The site on translation initiation factor IF-1 from Phytoplasma poses a mixed chemical problem. Its short strands and loops place hydrophobic side chains next to acidic and basic ones, so a binder has to cover nonpolar surface without stranding a charge away from water or a partner.

Target sequence: MTNDKVSDAIVVEALPNAKFTLRLPDGRKIIGYISGKIRMSKINILEGDTVQVDHKGRIVYRFIKKEYHK

The binder is a 124-residue nanobody, numbered sequentially rather than by an antibody scheme.

Starting sequence: EVQLVESGGGLVRAGGSLRLSCAASLRSSDYIPIMMGWFRQDPGKEREFVAAIMWRSGSTSYPDSVKGRFTISKDNARNAVYLQMNNLKPEDTAVYYCAVIASRRSPGRIHKYWGQGTQVTVSS

This is the structural model for those sequences.
Amino acid sequence: MTNDKVSDAIVVEALPNAKFTLRLPDGRKIIGYISGKIRMSKINILEGDTVQVDHKGRIVYRFIKKEYHK
Amino acid sequence: EVQLVESGGGLVRAGGSLRLSCAASLRSSDYIPIMMGWFRQDPGKEREFVAAIMWRSGSTSYPDSVKGRFTISKDNARNAVYLQMNNLKPEDTAVYYCAVIASRRSPGRIHKYWGQGTQVTVSS
């Protein structure tokens, strides 16, 4: 699958053609795109979601957004 | 709104240590932290990334310049983060800012907040 080097990132904005502006922990913004696994899973990625992205900008995982903890 | 309160800065000799603290007052709002971290800035320069922790996963990130010397940790109950700075060098002198990226309970909204900064001065 992907290599073991992935980073968490925050989805800042959804872009056309299943691309997304992502913010990395260091504050940089990159353009991410969904992986085949995400596409096959029919997962909708929205602003505010936390995802894992590999070194090439491919989004390989989306954390399930639980109810906001109280 | 979110307020960040930093503390723990000061003057220390090279080789010394400091521990910075930052608490976010999120309890009285609809905000949930997603990521907290530290940045630093010398006068006239851009803010430089220092450390970050992802709130859910606990994953940490550091630039090479501080890796092995600085450690970020969190306290979920207080919505607080800490930065342990060891083996400090004069080039670590800067104002250190805490930052949080938080989400409101309404999906699709994220916000970034900064603290007021705390001065760290490392003398030779």

All structures and binding changes here come from computational prediction, and none is measured.

## Design 1: CDR1 and CDR2

For binding to the target, Ile32Ser/Ser59His is predicted to be beneficial. The starting nanobody has no reliable placement, whereas this one settles on the target. His59 in CDR2 hydrogen-bonds to target Asp8 and lies against Asp8 and Phe63, while Ser32 in CDR1 makes no lasting contact. A ring that also donates hydrogen bonds suits a carboxylate beside an aromatic group, so His59 is the likelier contributor, though it is not tested alone. This design becomes the current lead.

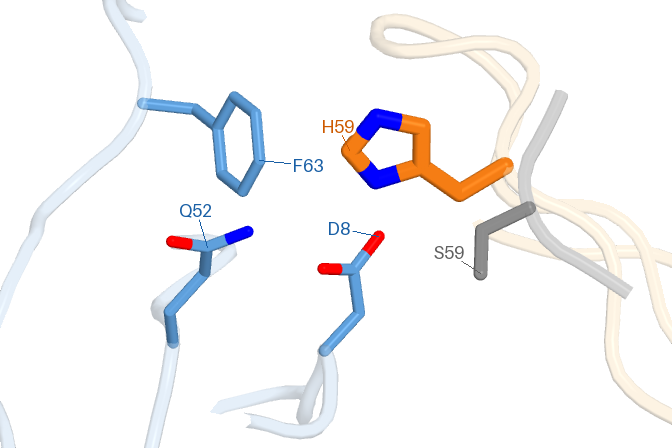
Ser59His near target Asp8, Gln52 and Phe63, with the old side chain gray, the new one orange and target residues blue. Here and below, any dashes link polar atoms that lie close in one sampled model; a bond that most other predictions lack is treated as absent in the text.

## Design 2: CDR2 and CDR3

In the His59Ser/Pro107Ser variant, the modelled interaction is weakened, and the binding mode becomes uncertain. Pro107 in CDR3 has no steady contact to lose, but His59 gives up its hold on target Asp8 and Phe63. Serine is plausibly too short to replace it, although removing proline may also loosen the loop. Neither substitution is kept.

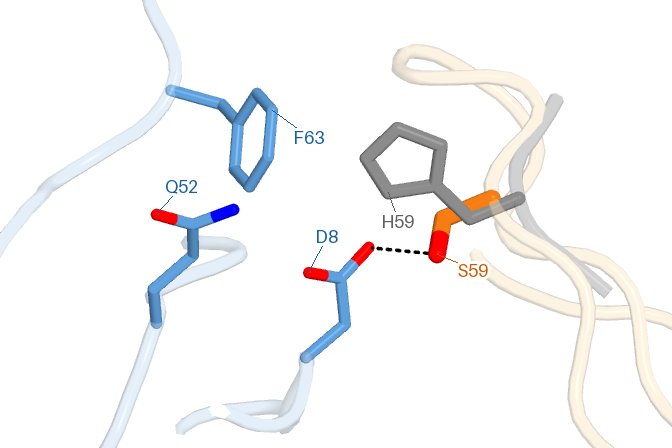
His59Ser near target Asp8, Gln52 and Phe63.

## Design 3: CDR1

Ser32Thr/Met35Val is expected to come out far behind the current lead, and it yields no dependable complex. Ser32 does not engage the target, whereas Met35 rests on target Ile10 and Pro25. Short, branched valine may be unable to span that hydrophobic patch as flexible methionine does. The pair is dropped.

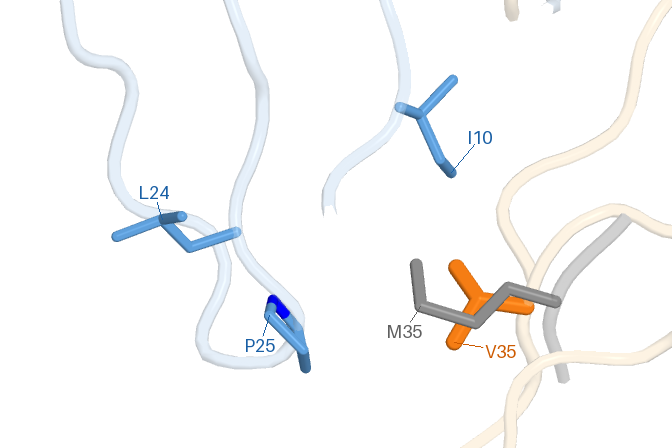
Met35Val near target Ile10, Leu24 and Pro25.

## Design 4: CDR1 and CDR3

Ser32Gly/Gly108Lys/Ile110Val probably makes no difference to predicted binding. Position 32 stays out of contact. Lys108 leans on target Glu47 and Gly48, which glycine only grazes, but forms no salt bridge. Val110 trades target Val12 for Ile10 and Glu47, keeping the backbone hydrogen bond to Glu47. This edge of the site seems to accept rearrangement, and the current lead stands.

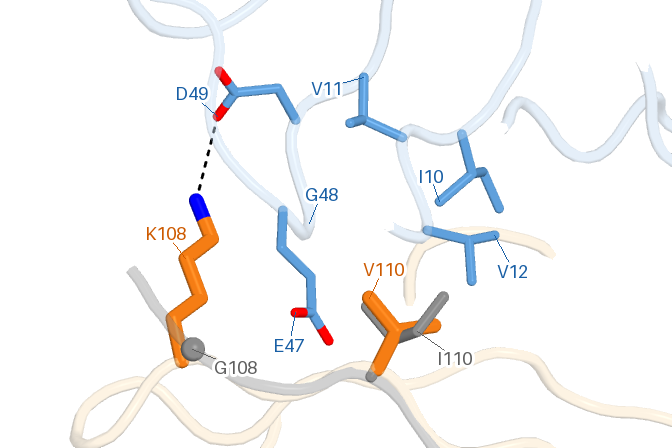
Ile110Val and Gly108Lys near target Ile10, Val12, Glu47 and Gly48.

## Design 5: CDR2 and CDR3

Computed binding for Ala52Pro/Ser57Trp/Ser106Pro is far weaker than that of the current lead, with no settled orientation. Beforehand, Ala52 touches target Pro25, Ser57 hydrogen-bonds to Asp8 beside Phe63, and Ser106 brushes Tyr68. Tryptophan replaces a small hydroxyl with a bulky ring, and each proline restricts the backbone and removes an amide hydrogen. Any of these could be responsible, and none is retained.

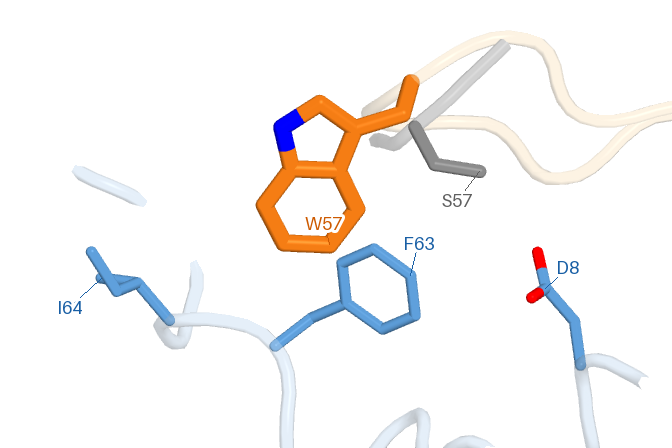
Ser57Trp near target Asp8, Phe63 and Ile64, with the variant laid onto the earlier design's pose.

## Design 6: CDR1 and CDR3

I read Ser32Leu/Ile34Met/Arg109Pro as a non-event for predicted binding. Leu32 finds no partner, and Met34 covers target Ile10 and Gly48 just as isoleucine does. Pro109 retains only a glancing touch on Glu47, where arginine packs, and binder Ile110 loses its backbone hydrogen bond to that residue. The Glu47 contacts therefore look dispensable. The current lead is unchanged.

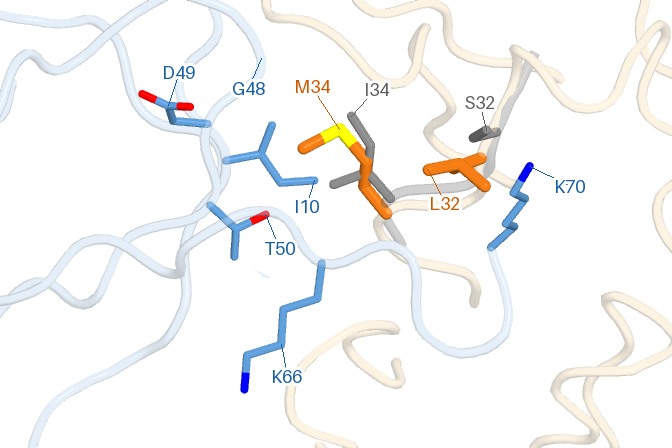
Ile34Met and Ser32Leu, with target Ile10, Gly48, Thr50, Lys66 and Lys70.

## Design 7: CDR3

For binding, Ile101Asp/Gly108Leu is predicted to be beneficial. Ile101 simply packs against target Ile10 and Arg23, while Asp101 keeps the Ile10 contact and forms a salt bridge with Arg23. Leu108 settles against Glu47.

Elsewhere, binder Met35 extends to target Arg23 and Leu24, and binder Arg56 reaches Lys65. Binder Met54 leaves Ile10, and Ile110 loses its backbone bond to Glu47. Charge pairing is an attractive explanation, but it cannot be separated from Leu108 or the repacking. Both substitutions enter the current lead.

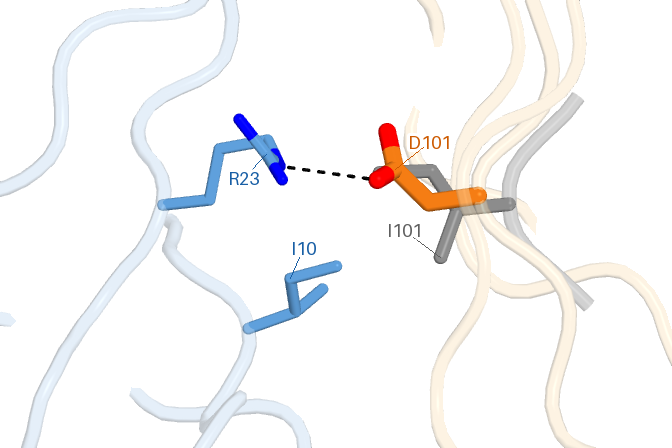
Ile101Asp near target Ile10 and Arg23.

## Design 8: CDR1 and CDR2

In the Met35Phe/Met54Asn variant, the modelled interaction is weakened. Phe35 keeps target Ile10, Leu24 and Pro25 and adds Asp8 and Ala9, but loses Arg23. Asn54 stays against Asp8 and gains a hydrogen bond to it. Even that bond, and relief of the like-charge approach between binder Lys112 and target Arg23, do not compensate. The rigid ring may fit less well than methionine, or asparagine may be costly to strip of water. Both methionines stay.

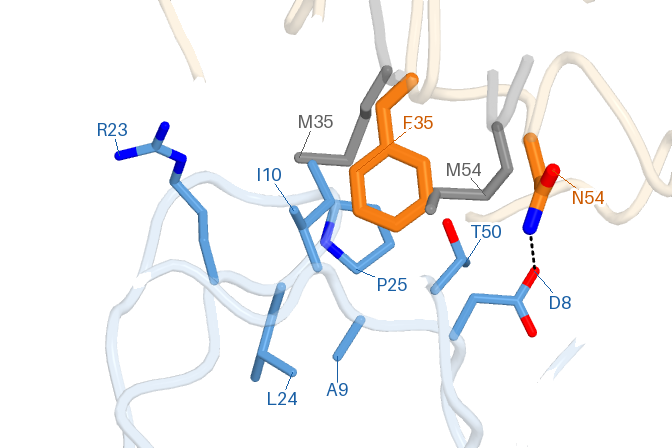
Met35Phe and Met54Asn near target Asp8, Ala9, Ile10, Arg23, Leu24 and Pro25.

## Design 9: CDR2 and CDR3

Met54Asp/Asp101Phe is expected to fall far behind the current lead, and its placement is unresolved. Met54 lies against target Asp8, so aspartate there would bring like charges together. Phe101 meanwhile removes the salt bridge to Arg23 and adds bulk beside Ile10. Either could disrupt the interface, and both are discarded.

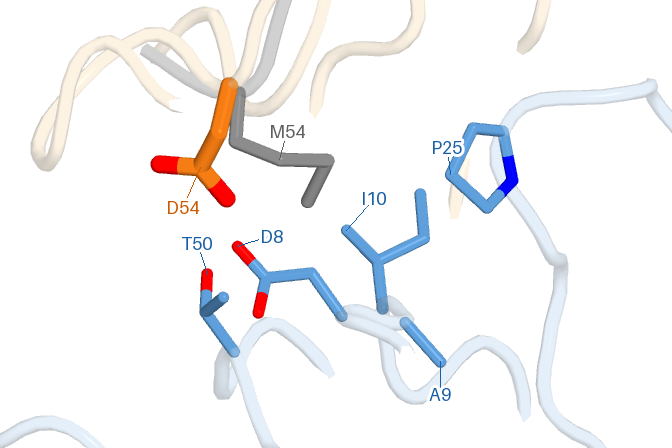
Met54Asp near target Asp8, Ala9 and Ile10, with the variant laid onto the earlier design's pose.

## Design 10: CDR2 and CDR3

Ala52Pro/Leu108Asp probably impairs binding severely, as the prediction no longer gives a trustworthy complex. Proline could distort the backbone where Ala52 meets target Pro25, and Asp108 puts an acid where leucine touches target Glu47. Ala52Pro also appears in design 5, which raises suspicion without isolating it. The current lead stands.

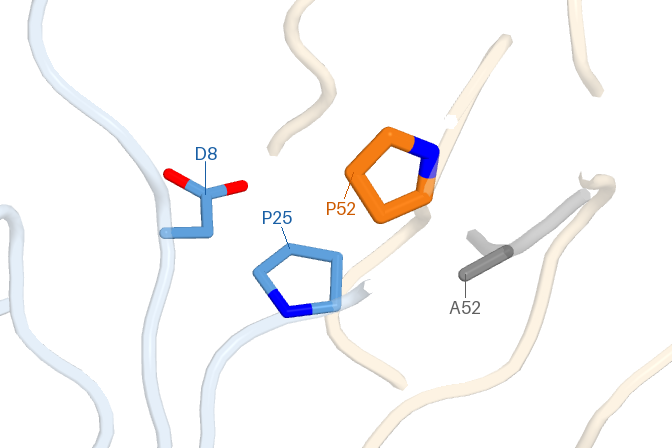
Ala52Pro near target Asp8 and Pro25.

## Design 11: CDR1 and CDR3

Computed binding for Met35Tyr/Asp101Glu is far weaker than that of the current lead, and no clear binding mode emerges. Tyrosine brings a rigid ring and a hydroxyl to methionine's place among target Ile10, Arg23, Leu24 and Pro25. Glutamate preserves the charge that pairs with Arg23 but is longer. Both residues border Ile10, so crowding is plausible. Neither is adopted.

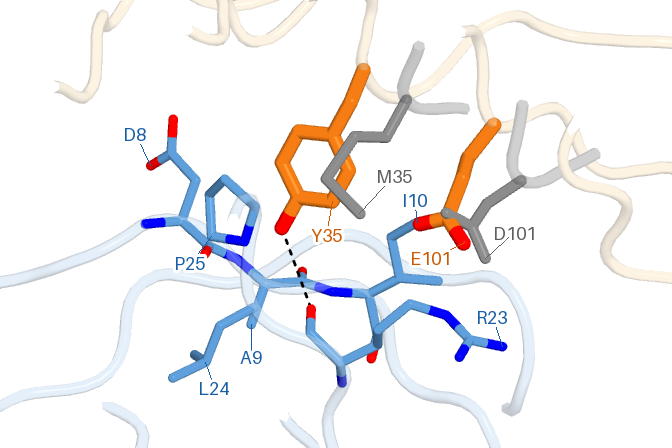
Met35Tyr and Asp101Glu near target Ile10, Arg23, Leu24 and Pro25.

## Design 12: CDR1 and CDR3

I read Ile34Leu/Pro107Thr/Leu108Gly as a gain for predicted binding. Leu34 keeps target Ile10 but releases Gly48, position 107 remains out of contact, and Gly108 gives up Glu47. Binder His59 regains packing on Phe63, which had lapsed in the current lead.

The contacts do not readily explain the gain, though a more flexible CDR3 might let the nanobody seat better. Leu108, at least, is not required. All three substitutions carry forward into the current lead.

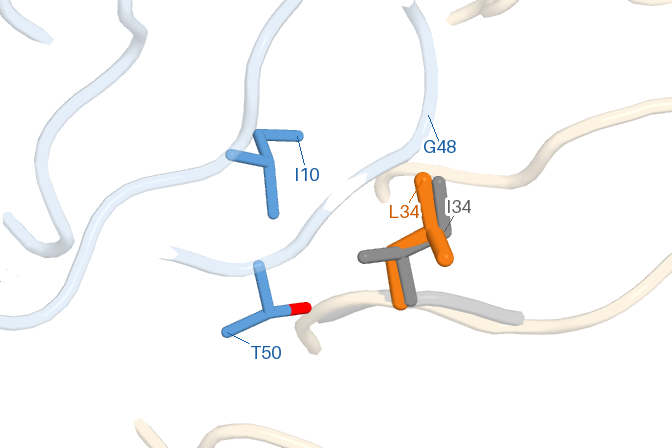
Ile34Leu near target Ile10, Gly48 and Thr50.

## Design 13: CDR1 and CDR2

For binding, Met35Phe/Ala52Ile is predicted to be very harmful, leaving the nanobody without a defined position. Met35 and Ala52 both rest on target Pro25, so enlarging them together may overfill the space around it. Phe35 still permits a defined complex in design 8, which casts suspicion on Ile52 or the combination. The pair is dropped.

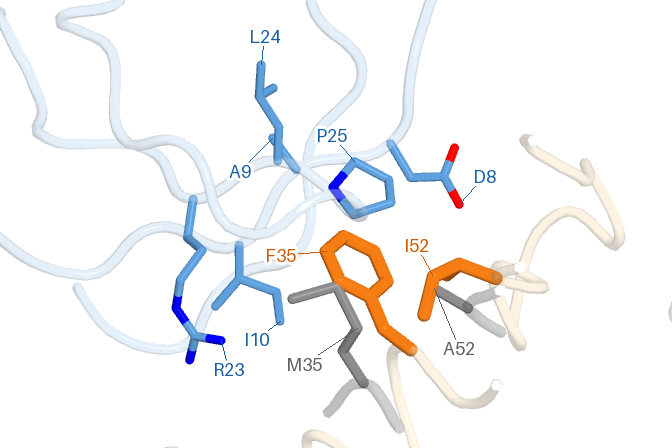
Met35Phe and Ala52Ile near target Ile10, Arg23, Leu24 and Pro25.

## Design 14: CDR1 and CDR2

In the Met35Phe/Arg56Ile variant, the modelled interaction is weakened. Phe35 again exchanges target Arg23 for Asp8 and Ala9, while Ile56 preserves arginine's packing on Phe63 and Lys65. Binder Met54 loses Ala9 and His59 loses Phe63, although Ile110 picks up Ile10. The new side chains may be nudging CDR2 out of its fit, and neither is kept.

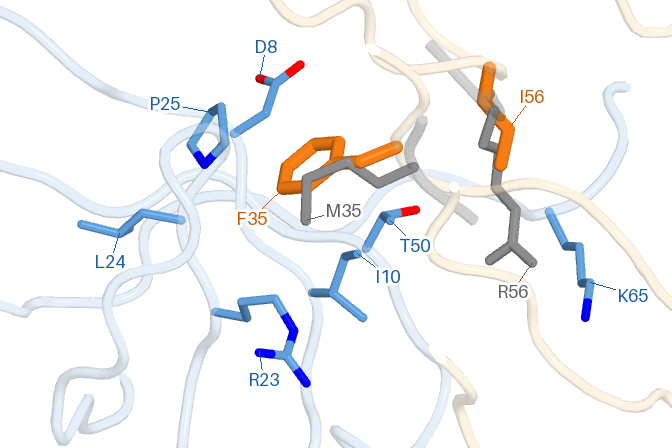
Met35Phe and Arg56Ile near target Asp8, Ile10, Arg23, Pro25 and Lys65.

## Design 15: CDR1 and CDR3

Met35Phe/Arg105Gly is expected to come out far behind the current lead. Phe35 makes the same shift away from target Arg23, and binder Met54 again loses Ala9. Gly105 removes only a faint contact with Tyr68, while binder Ser106 gains a backbone hydrogen bond to Lys65. These changes do not account for so large a loss, and altered CDR3 shape is only a guess. The current lead stands.

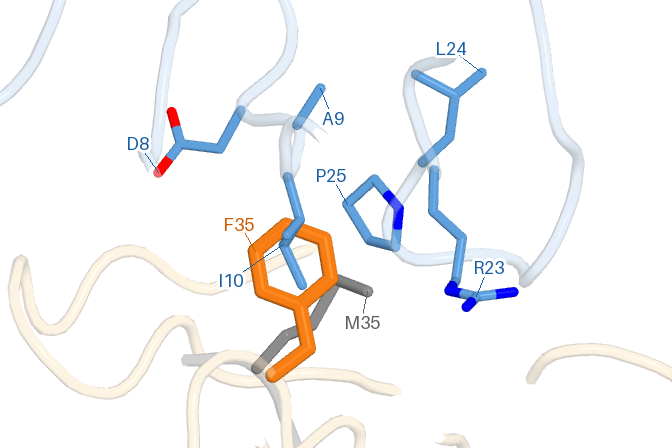
Met35Phe near target Asp8, Ala9, Ile10, Arg23, Leu24 and Pro25.

## Design 16: all three CDRs

Met35Phe/Arg56Ile/Ser103Arg probably impairs binding in the model. This is design 14 plus Arg103, which reaches target Gly48 where serine has no steady contact. Phe35 sits as before, but Ile56 now only skims Thr50, Phe63 and Lys65. Binder Met54 moves from Ala9 toward Thr50 and Phe63, and Ile110 from Val12 to Ile10. The added arginine does not rescue the other two substitutions, and all are dropped.

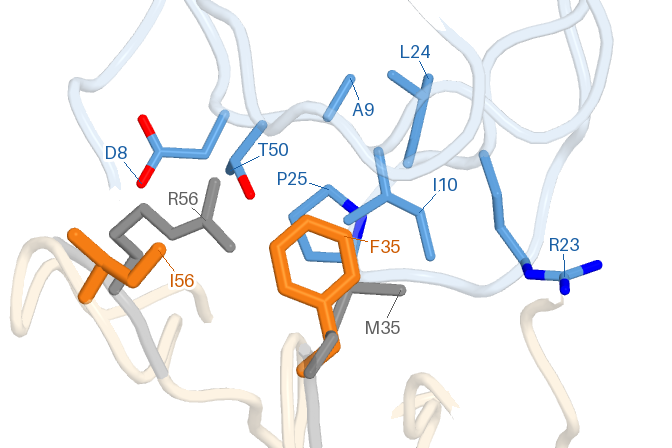
Met35Phe and Arg56Ile near target Asp8, Ile10, Arg23, Pro25 and Thr50.

## Design 17: CDR2 and CDR3

Computed binding for Met54Ile/Asp101Val is on par with that of the current lead. Ile54 retains target Asp8 but loses Ala9. Val101 gives up the salt bridge and has only slight contact with Ile10 and Arg23, while binder Arg56 gains a hydrogen bond to the backbone of Ile64. The salt bridge is thus not essential in this combination, perhaps because the new bond offsets its loss. The current lead is retained.

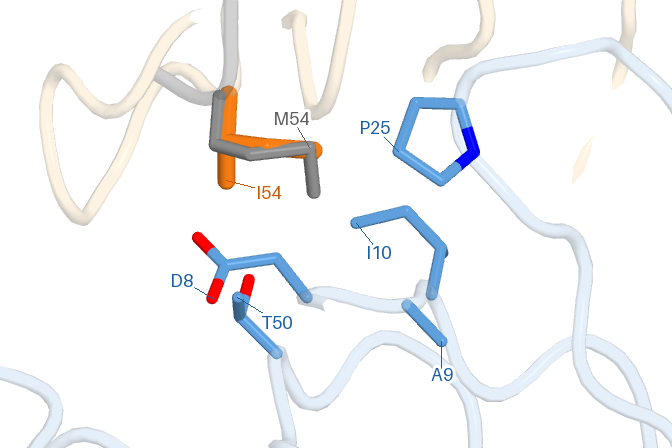
Met54Ile near target Asp8, Ala9 and Ile10.

## Design 18: CDR2 and CDR3

I read Arg56Ser/Ile110Leu as a loss for predicted binding. Ser56 leaves target Lys65 and only grazes Thr50 and Phe63. Leu110 keeps Val12 and adds Ile10 and Glu47, including a backbone hydrogen bond to the latter. Binder Met35 loses Arg23, and Met54 loses Ala9. Extra contact toward Glu47 seemingly cannot replace arginine's long reach and the central packing. Neither substitution is kept.

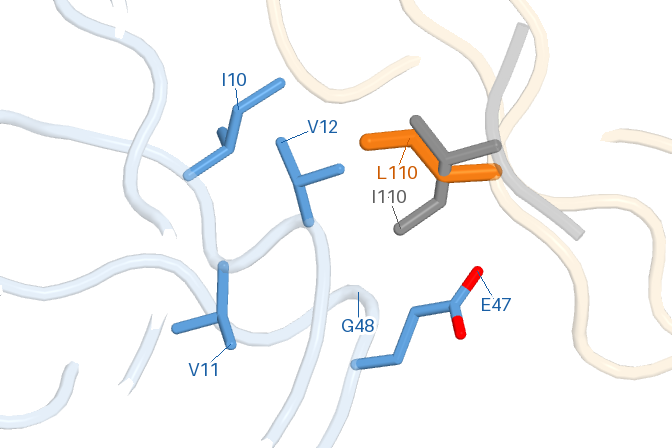
Ile110Leu near target Ile10, Val12 and Glu47.

## Design 19: CDR1 and CDR3

For binding, Met35Pro/Arg105Lys is predicted to be very harmful, with no credible placement. Lysine conserves the charge at a position that only brushes target Tyr68. Proline is the more drastic change, since it constrains the backbone and is unlikely to bridge Ile10, Arg23, Leu24 and Pro25 as Met35 does. Both are discarded.

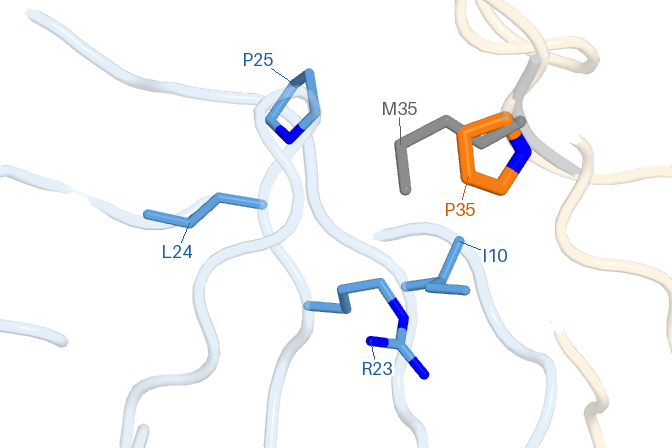
Met35Pro near target Ile10, Arg23, Leu24 and Pro25.

## The final design

Design 12 is the overall best. It carries Ile32Ser/Ile34Leu/Ser59His/Ile101Asp/Pro107Thr, with position 108 back at its original glycine. Its predicted binding is far better than that of the start, and confidence in the modelled interface is moderate.

Final sequence: EVQLVESGGGLVRAGGSLRLSCAASLRSSDYSPLMMGWFRQDPGKEREFVAAIMWRSGHTSYPDSVKGRFTISKDNARNAVYLQMNNLKPEDTAVYYCAVDASRRSTGRIHKYWGQGTQVTVSS

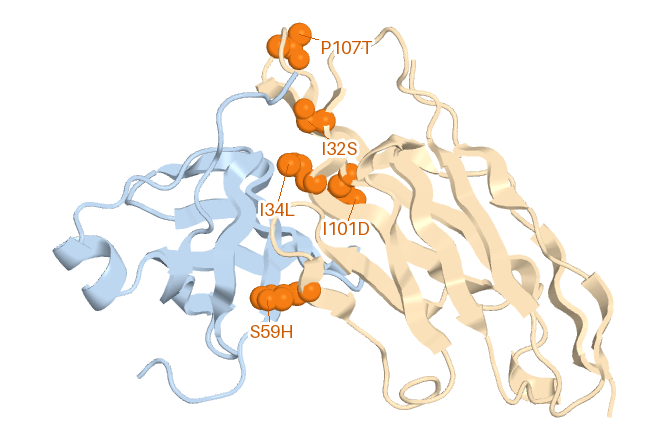
The whole final complex, with the target pale blue, the binder pale orange and side chains that differ from the start as orange spheres.

## What the predictions favor

At the hydrophobic patch of target Ile10, Leu24 and Pro25, the predictions favor flexible methionine at binder position 35, flanked by an aliphatic residue at 34 and small alanine at 52. Every design replacing Met35 or Ala52 fares worse, though always alongside other substitutions. Framework Phe39 and Phe49 extend the interface to target Asp26, Phe49 and Ser61 meet Pro25, and Ile110 covers Val12.

Around target Asp8 and Phe63, the favored arrangement has hydrogen-bond donors at Ser57 and His59, a nonpolar residue at 54, and long Arg56 reaching along Phe63 and Lys65. Facing target Arg23, position 101 seems to suit a compact side chain: aspartate supplies a salt bridge, but valine is tolerated alongside Ile54. Position 32 and the contacts with Glu47 appear forgiving.

The predictions argue against rings or short side chains at 35, proline or bulk at 52, large residues at 101, and acids facing target Asp8 or Glu47. They favor preserving the fit around Ile10, Pro25 and Asp8 over adding contacts at the edge of the site.